A nanobody against the C2 domain of AGE-1

The target was the C2 PI3K-type domain of the phosphatidylinositol 3-kinase AGE-1 from Caenorhabditis briggsae. The site combined a largely hydrophobic strand with neighboring loops rich in aromatic and acidic residues.

Target sequence: LDSNLMIRPVNVTGLPFTASHDIYLGMEFKVYVGTLTLATIKIPRVPTTKLVWKREFFTFDLYMKDMPPSAILSVRVYSMKTTKMKEEIELGWVNISLSDWRDELRQGQIKLNLWGPEPSANRSRIGHNGAKIGTSLSVTVEISSHGRRVKMPNEAQYK

Starting nanobody, 122 residues: EVQLVESGGGVVQPGGSLRLSCAASGFALSDNNMYWYRQAAGIERELIASISRFGRTTYADSVKGRFTISRDNSENTMYLQMNSLRAEDTGLYYCVKRISMWPESGKPKLVWGQGTLVTVSS

Predicted starting complex, target first:
């Protein structure tokens, strides 16, 4: 029937600090169209000394037949200290189109160079930090819909 | 707390019609894909209709053309209009919500209503 959007974290490189068992790394995936947020997930945190995630996709209750080519994946990466953690410190972010130039779902592993957390940054910017301005941080994610090709439909009744 | 309450079931003759309702609380229907399942006695529950958060509908072949799923976001209520009912449509009808995300190794966790009984008999 309908295929769902699936995303998983693969790895992170370029931490701006020395890894420590006291520090964990967290991620947030957000999928949106225009100003409408369709889904948000916080990925279970991992220790910075072992940046390893289970090889397992998170399946969204978002059908590819509902996803226009303008859909955006936002990735936020943050750190936190152990057991007493109430404070997340943002390390970087990136917004990338879920579609490629043919309006097909970008599938497979995709390396994204993050933008830094500076307050003045345009947080709506689409595209990865190709010049690595302000940070060396990169994240690799894997995107899938169980299919080999998924043509994303023209925009319809999104608000 | 998320709750789904179905109503509108009853006894109807073949060829008749019924309209089922599903009142939702604890979440907004407009933010969720929603589903109707049915279960005949001794058989596994069957997905028969869905409506995406954007209004796109799908139907099982067994009900296509006879059933119509719809919703009223202002009343937070989903409906199933059932026309041209047949004896094989007899069963418990459930409205269902999925959680918004699940791991690949698992199945979506479902939130079920209590069900409403539809009996089609002459």

Numbering runs sequentially along each chain and follows no antibody scheme. All structures and binding effects here came from computation, not experiment.

At the start, the nanobody's CDR3 ran along the target loop from Glu56 to Asp61, pairing with its backbone. CDR1 met target Asp61 and Tyr63, while CDR2 covered target Leu36, Leu38, Asp66 and Tyr158. Each variant was made from the best design so far and compared with it, and all mutations were in the binder.

Glu104Tyr + Ser105Gly left predicted binding about the same. In CDR3, the tyrosine kept the backbone pairing with target Phe57 and added packing on Met6 and His146, but gave up the glutamate's side-chain hydrogen bond. The glycine lost the serine's hydrogen bonding to target Glu56. Gains and losses may have canceled, and the starting design was kept.

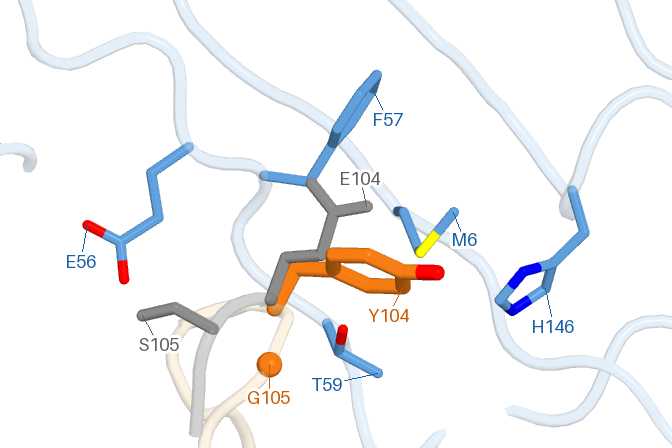
Glu104Tyr + Ser105Gly near target Met6, Glu56, Phe57 and His146, with old side chains gray, new ones orange and target residues blue. Here and below, any dashes link polar atoms that lie close in one sampled model; the discussion ignores those that don't recur across predictions.

Met101Gly made predicted binding far stronger. This CDR3 methionine had rested on target Ile41 and Phe58, whereas the glycine formed a backbone hydrogen bond with target Thr59. Next door, binder Ser100 lost its backbone pairing with target Asp61 but settled against Ile41 and Phe60. Removing a hydrophobic side chain usually costs something, but here it probably let the loop lie closer to the target's main chain. This became the best design so far.

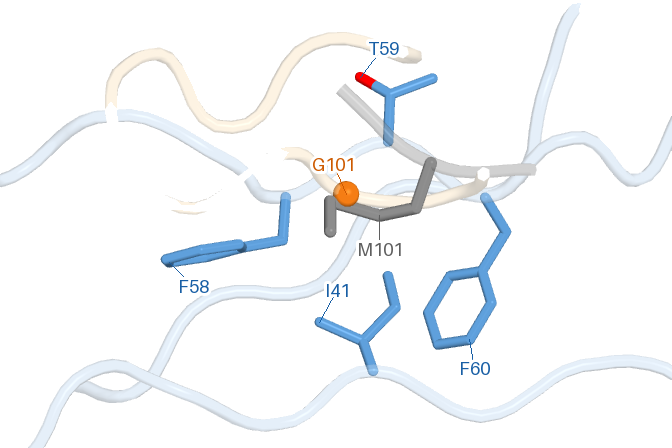
Met101Gly with target Ile41, Phe58, Thr59 and Phe60.

Phe54Leu + Ser100Asn was computed to be roughly neutral. In CDR2, the smaller leucine held on to target Asp66 and Tyr158 but no longer reached Leu36 or Leu38. The asparagine preserved the serine's side-chain hydrogen bond to the backbone of target Asp61 and extended its packing to Ala39. Binder Arg98 exchanged a hydrogen bond to target Tyr63 for a salt bridge with Asp61. The pair was set aside.

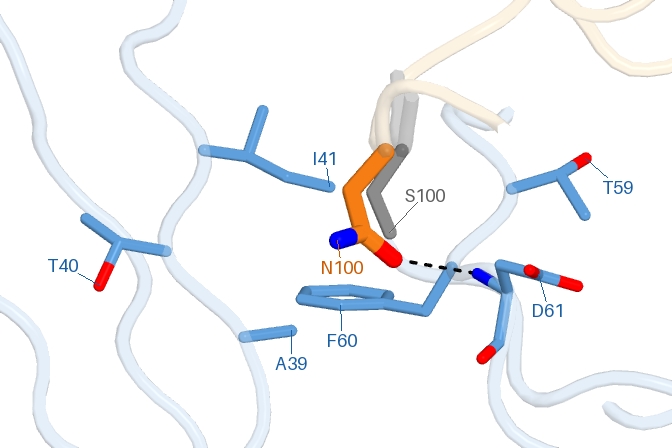
Ser100Asn with target Ala39, Ile41, Phe60 and Asp61.

Phe54Ile + Ser100Thr + Pro108Ala underperformed badly in silico and was dropped. The complex was too uncertain for new contacts to be read. Isoleucine and threonine branch next to the backbone and may have fitted poorly, while alanine replaced a CDR3 proline that had leaned on target Thr59. Any of these could have been responsible.

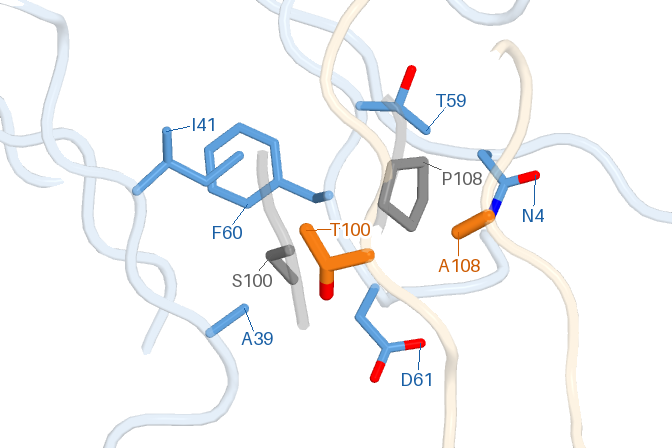
Ser100Thr + Pro108Ala with target Asn4, Ile41, Thr59 and Asp61.

Asn33Arg + Arg56Ser + Ser100Arg was much less likely to bind, by the model, and had no reliable placement. Binder Asn33, in CDR1, and Ser100 had both hydrogen-bonded to the backbone of target Asp61, a short-range job that probably did not suit a long arginine. The variant also removed the CDR2 arginine that had formed salt bridges with target Asp2 and Asp66. It was not kept.

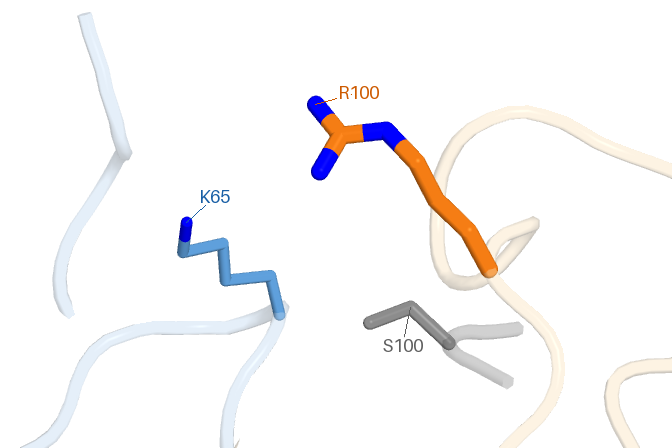
Ser100Arg near target Lys65, with the old binder laid onto the new pose.

With Ser100Tyr + Pro108His, predicted binding was far weaker, and the pair was discarded. The serine had been tucked against target Ile41 and Phe60, and the proline against Thr59. Aromatic rings might have crowded CDR3 away from that surface, although there was no trustworthy structure to confirm it.

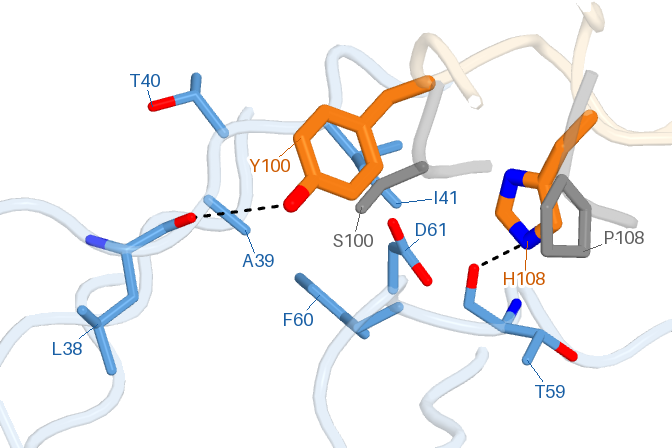
Ser100Tyr + Pro108His with target Ala39, Ile41, Thr59 and Phe60.

Ser52Ala + Pro103Ala + Gly106Ser probably underperformed in silico. In CDR2, the alanine lost the serine's hydrogen bond to target Asp66. In CDR3, Ala103 picked up packing on target Glu56, but Ser106 lost the backbone hydrogen bond that glycine had made with target Thr59. Glycine may have allowed a turn that serine found harder to adopt. None of these was carried forward.

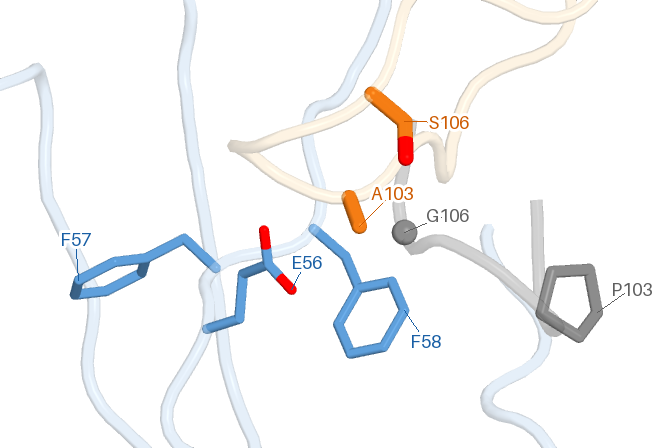
Pro103Ala + Gly106Ser near target Glu56, Phe57 and Phe58, with the old binder superposed on the new pose.

Tyr35Val + Ser52Gln was computed to be highly unfavorable and was rejected. The CDR1 tyrosine had hydrogen-bonded to target Asp61 and Tyr63, which a valine side chain cannot do. Glutamine may also have been too long to replace serine beside target Asp66. The modelled binding mode was too doubtful to test either idea.

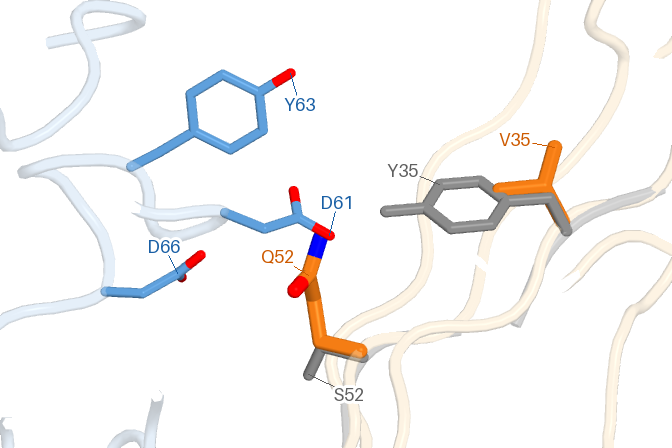
Tyr35Val + Ser52Gln near target Asp61, Tyr63 and Asp66, with the old binder overlaid on the new pose.

Asn33Lys + Ser100Asn was expected to reduce affinity sharply, and it gave no dependable complex. Because Ser100Asn had been tolerated alongside Phe54Leu, suspicion fell on the lysine, which probably could not reproduce the compact fit of binder Asn33 against target Asp61. The best design so far was unchanged.

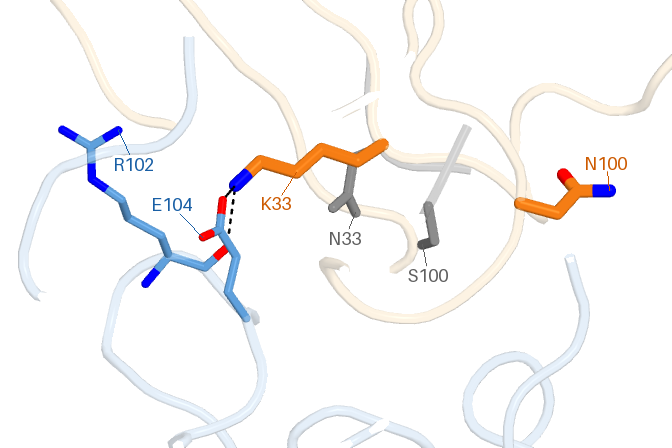
Asn33Lys + Ser100Asn near target Arg102 and Glu104, with the old binder laid onto the new pose.

Arg53Tyr + Lys107Asn made the nanobody far less likely to bind, by the model, and was not retained. In CDR2, Arg53 had lain against target Leu38 and hydrogen-bonded to its backbone, whereas Lys107 in CDR3 had only grazed target Thr59. That made the tyrosine the likelier cause, but the new pose was too uncertain to say more.

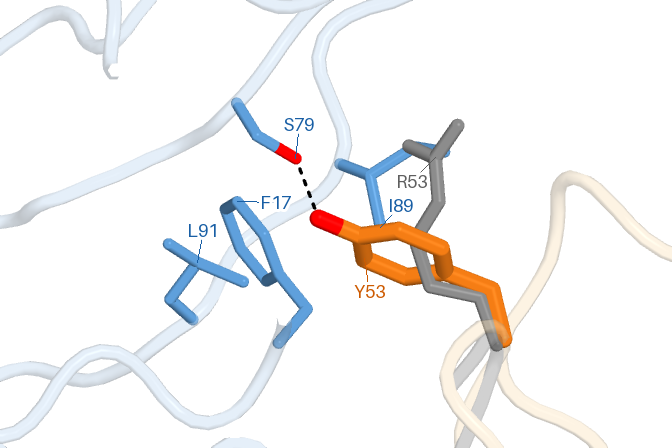
Arg53Tyr near target Phe17, Ser79, Ile89 and Leu91, with the old binder superposed on the new pose.

For Arg53Pro + Pro103Ala, predicted binding was much weaker, with no convincing docking. The pair removed the arginine's hydrogen bond to target Leu38, along with a CDR3 proline that had only brushed target Pro44 and Phe58. Adding one proline and removing another could have altered the shape of either loop. Both mutations were left behind.

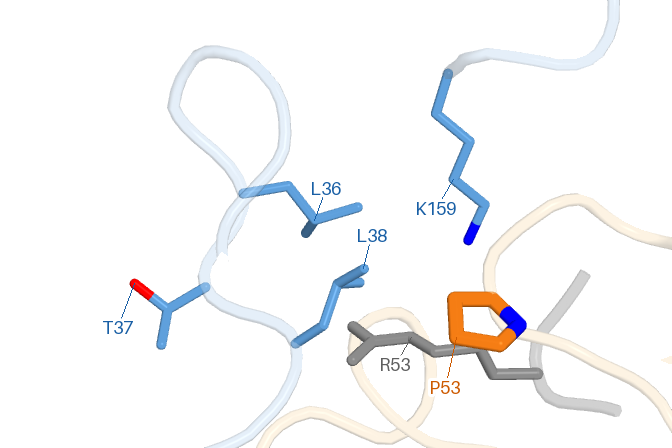
Arg53Pro with target Leu36, Thr37, Leu38 and Lys159.

Arg53Pro + Phe54Leu performed about as well in silico as the best design so far, without replacing it. The proline ring sat on target Leu36 and Leu38, a reasonable hydrophobic match, and the leucine touched target Leu36, Pro68 and Tyr158. Binder Tyr35 lost its hydrogen bond to target Tyr63. Since proline could be tolerated at position 53, the preceding loss more likely involved Pro103Ala or that particular combination.

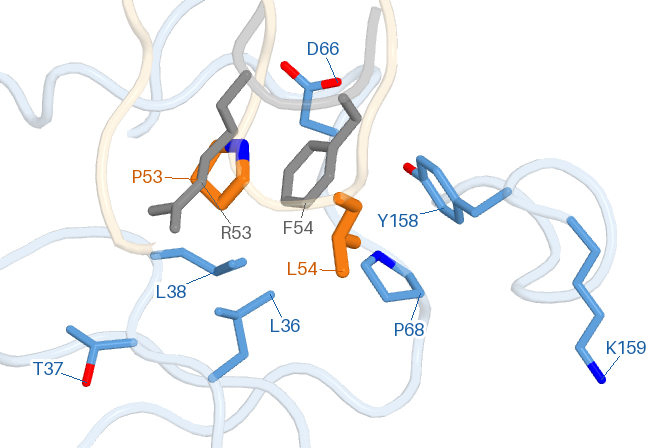
Arg53Pro + Phe54Leu with target Leu36, Leu38, Pro68 and Tyr158.

Leu29Ile + Ser52Ala + Thr58Asp was expected to leave affinity essentially unchanged. Position 29 in CDR1 made no lasting target contact with either side chain. In CDR2, the alanine again gave up the hydrogen bond to target Asp66, and the new aspartate put a negative charge near target Asp2. Both looked like costs, so the contacts did not readily explain the even result. The variant was not adopted.

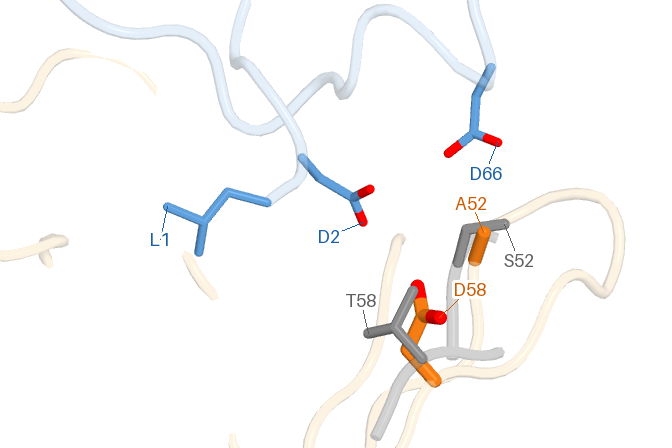
Ser52Ala + Thr58Asp with target Leu1, Asp2 and Asp66.

Asp31Glu + Asn33Arg + Arg56Ser was computed to be strongly unfavorable and was dropped. In CDR1, Glu31 only skimmed target Thr37 and Leu38, while Arg33 abandoned target Asp61 for a salt bridge with Asp66. Binder Ser56 still hydrogen-bonded to target Asp66, but the old arginine's salt bridges to Asp2 and Asp66 were gone. The new ion pair apparently could not make up for the disrupted polar network.

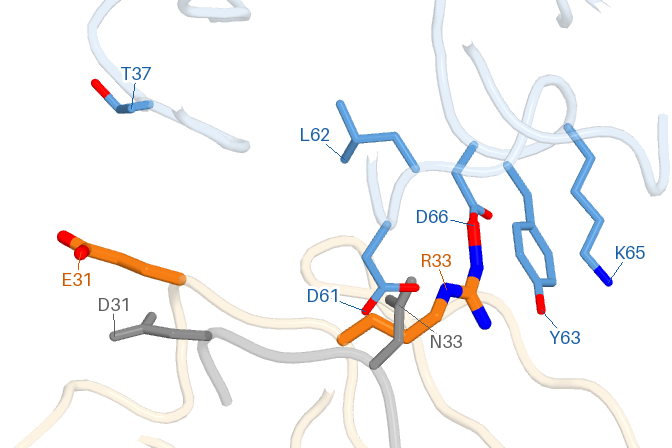
Asp31Glu + Asn33Arg with target Thr37, Asp61, Tyr63 and Asp66.

Tyr59Met + Gly106Tyr weakened predicted binding and was not kept. Binder position 59, in CDR2, had no stable contact before or after. Binder Tyr106 lost the glycine's backbone hydrogen bond with target Thr59 and scarcely reached Glu56, while binder Ser100 slipped off target Ile41. Serine and tyrosine had now both broken the same bond, suggesting that it depended on glycine's flexibility.

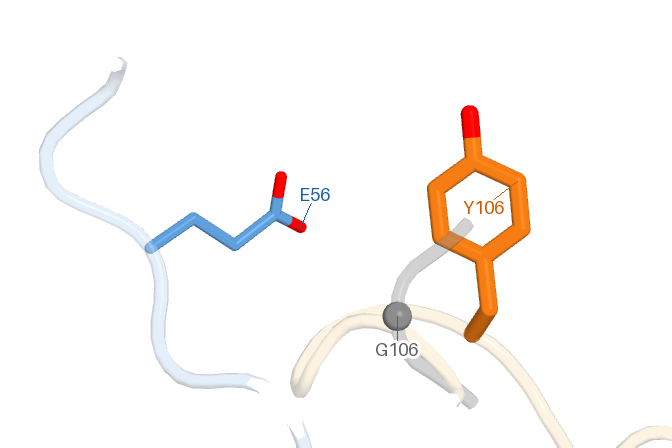
Gly106Tyr near target Glu56, with the old binder overlaid on the new pose.

Ser52Ala + Phe54Leu + Ser100Asn outperformed the best design so far in silico and took its place. The alanine traded the hydrogen bond to target Asp66 for packing on Tyr63, and the leucine kept target Asp66 and Tyr158 while releasing Leu36 and Leu38. The asparagine lay against target Ala39 and Phe60, still bonded to the Asp61 backbone. Binder Arg53 also gained a hydrogen bond to the backbone of target Asp66. Phe54Leu + Ser100Asn had been neutral, so adding Ser52Ala made the difference here, although other variants containing it had brought no gain. Perhaps alanine and leucine together let CDR2 settle differently.

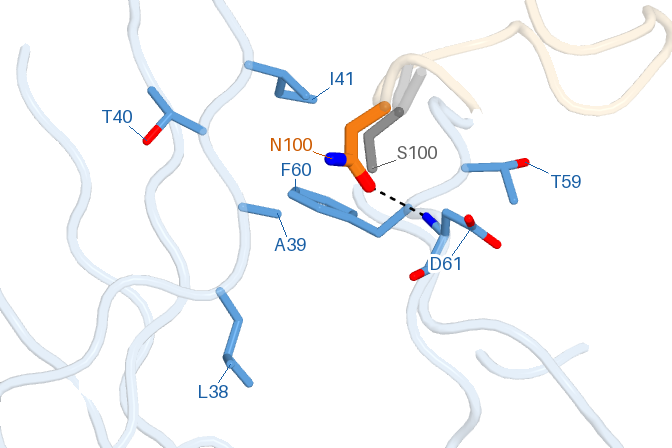
Ser100Asn with target Leu38, Ala39, Phe60 and Asp61.

Asp31Glu + Arg53Pro was expected to enhance affinity slightly and was carried forward. By now binder Asp31 rested on target Leu36, and the longer glutamate kept that contact while reaching Thr37 and hydrogen-bonding to its backbone. The proline stayed on target Leu38 but gave up the arginine's bond to Asp66. Binder Ala52 shifted from target Tyr63 to Asp66, binder Leu54 moved from target Asp66 to Pro68, and binder Arg98 regained its hydrogen bond to target Tyr63. The small benefit could not be assigned to either mutation alone.

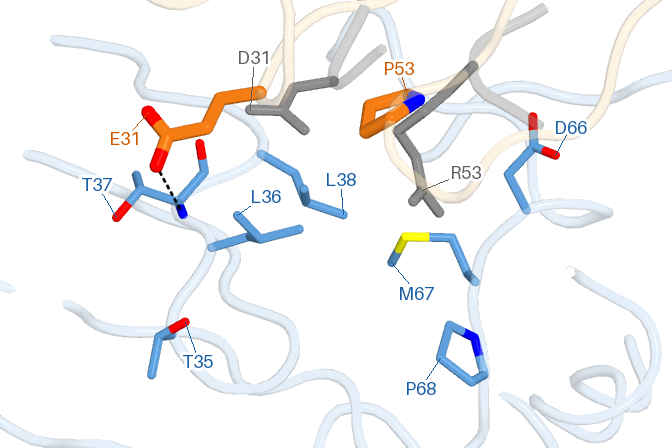
Asp31Glu + Arg53Pro with target Leu36, Thr37, Leu38, Asp66 and Pro68.

The best design overall carried Asp31Glu + Ser52Ala + Arg53Pro + Phe54Leu + Ser100Asn + Met101Gly. Its predicted binding was far stronger than that of the start, and its interface was modelled with confidence.

Final sequence: EVQLVESGGGVVQPGGSLRLSCAASGFALSENNMYWYRQAAGIERELIASIAPLGRTTYADSVKGRFTISRDNSENTMYLQMNSLRAEDTGLYYCVKRINGWPESGKPKLVWGQGTLVTVSS

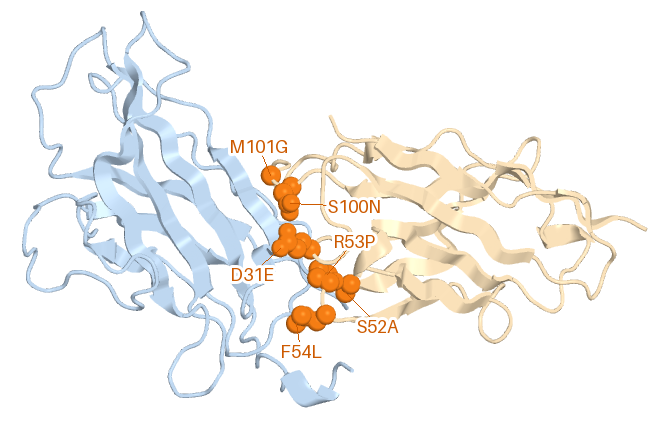
The final complex, with the target pale blue, the binder pale orange and side chains that differ from the start as orange spheres.

The predictions favored, above all, a CDR3 able to pair its backbone with the target loop at Phe57 and Thr59. Glycine at binder position 101 gave the clearest gain, flanked by a compact serine or asparagine at 100 and by Trp102 lying across target Thr59 to Asp61. Around the target's acidic residues, the favored designs kept binder Asn33, Tyr35 and Arg98 at Asp61, and binder Arg56 bridging Asp2 and Asp66. Toward target Leu38, Pro68 and Tyr158, modest nonpolar side chains at binder positions 52 to 54 did well in combination, with binder Glu31 reaching the nearby strand.

The predictions argued against bulky residues at binder position 100, long positive ones at 33 and tyrosine at 53, and against giving up binder Tyr35, Arg56, Pro103, Gly106 or Pro108. These warnings all came from variants with several mutations, so each is less certain than the preference for glycine over methionine at position 101.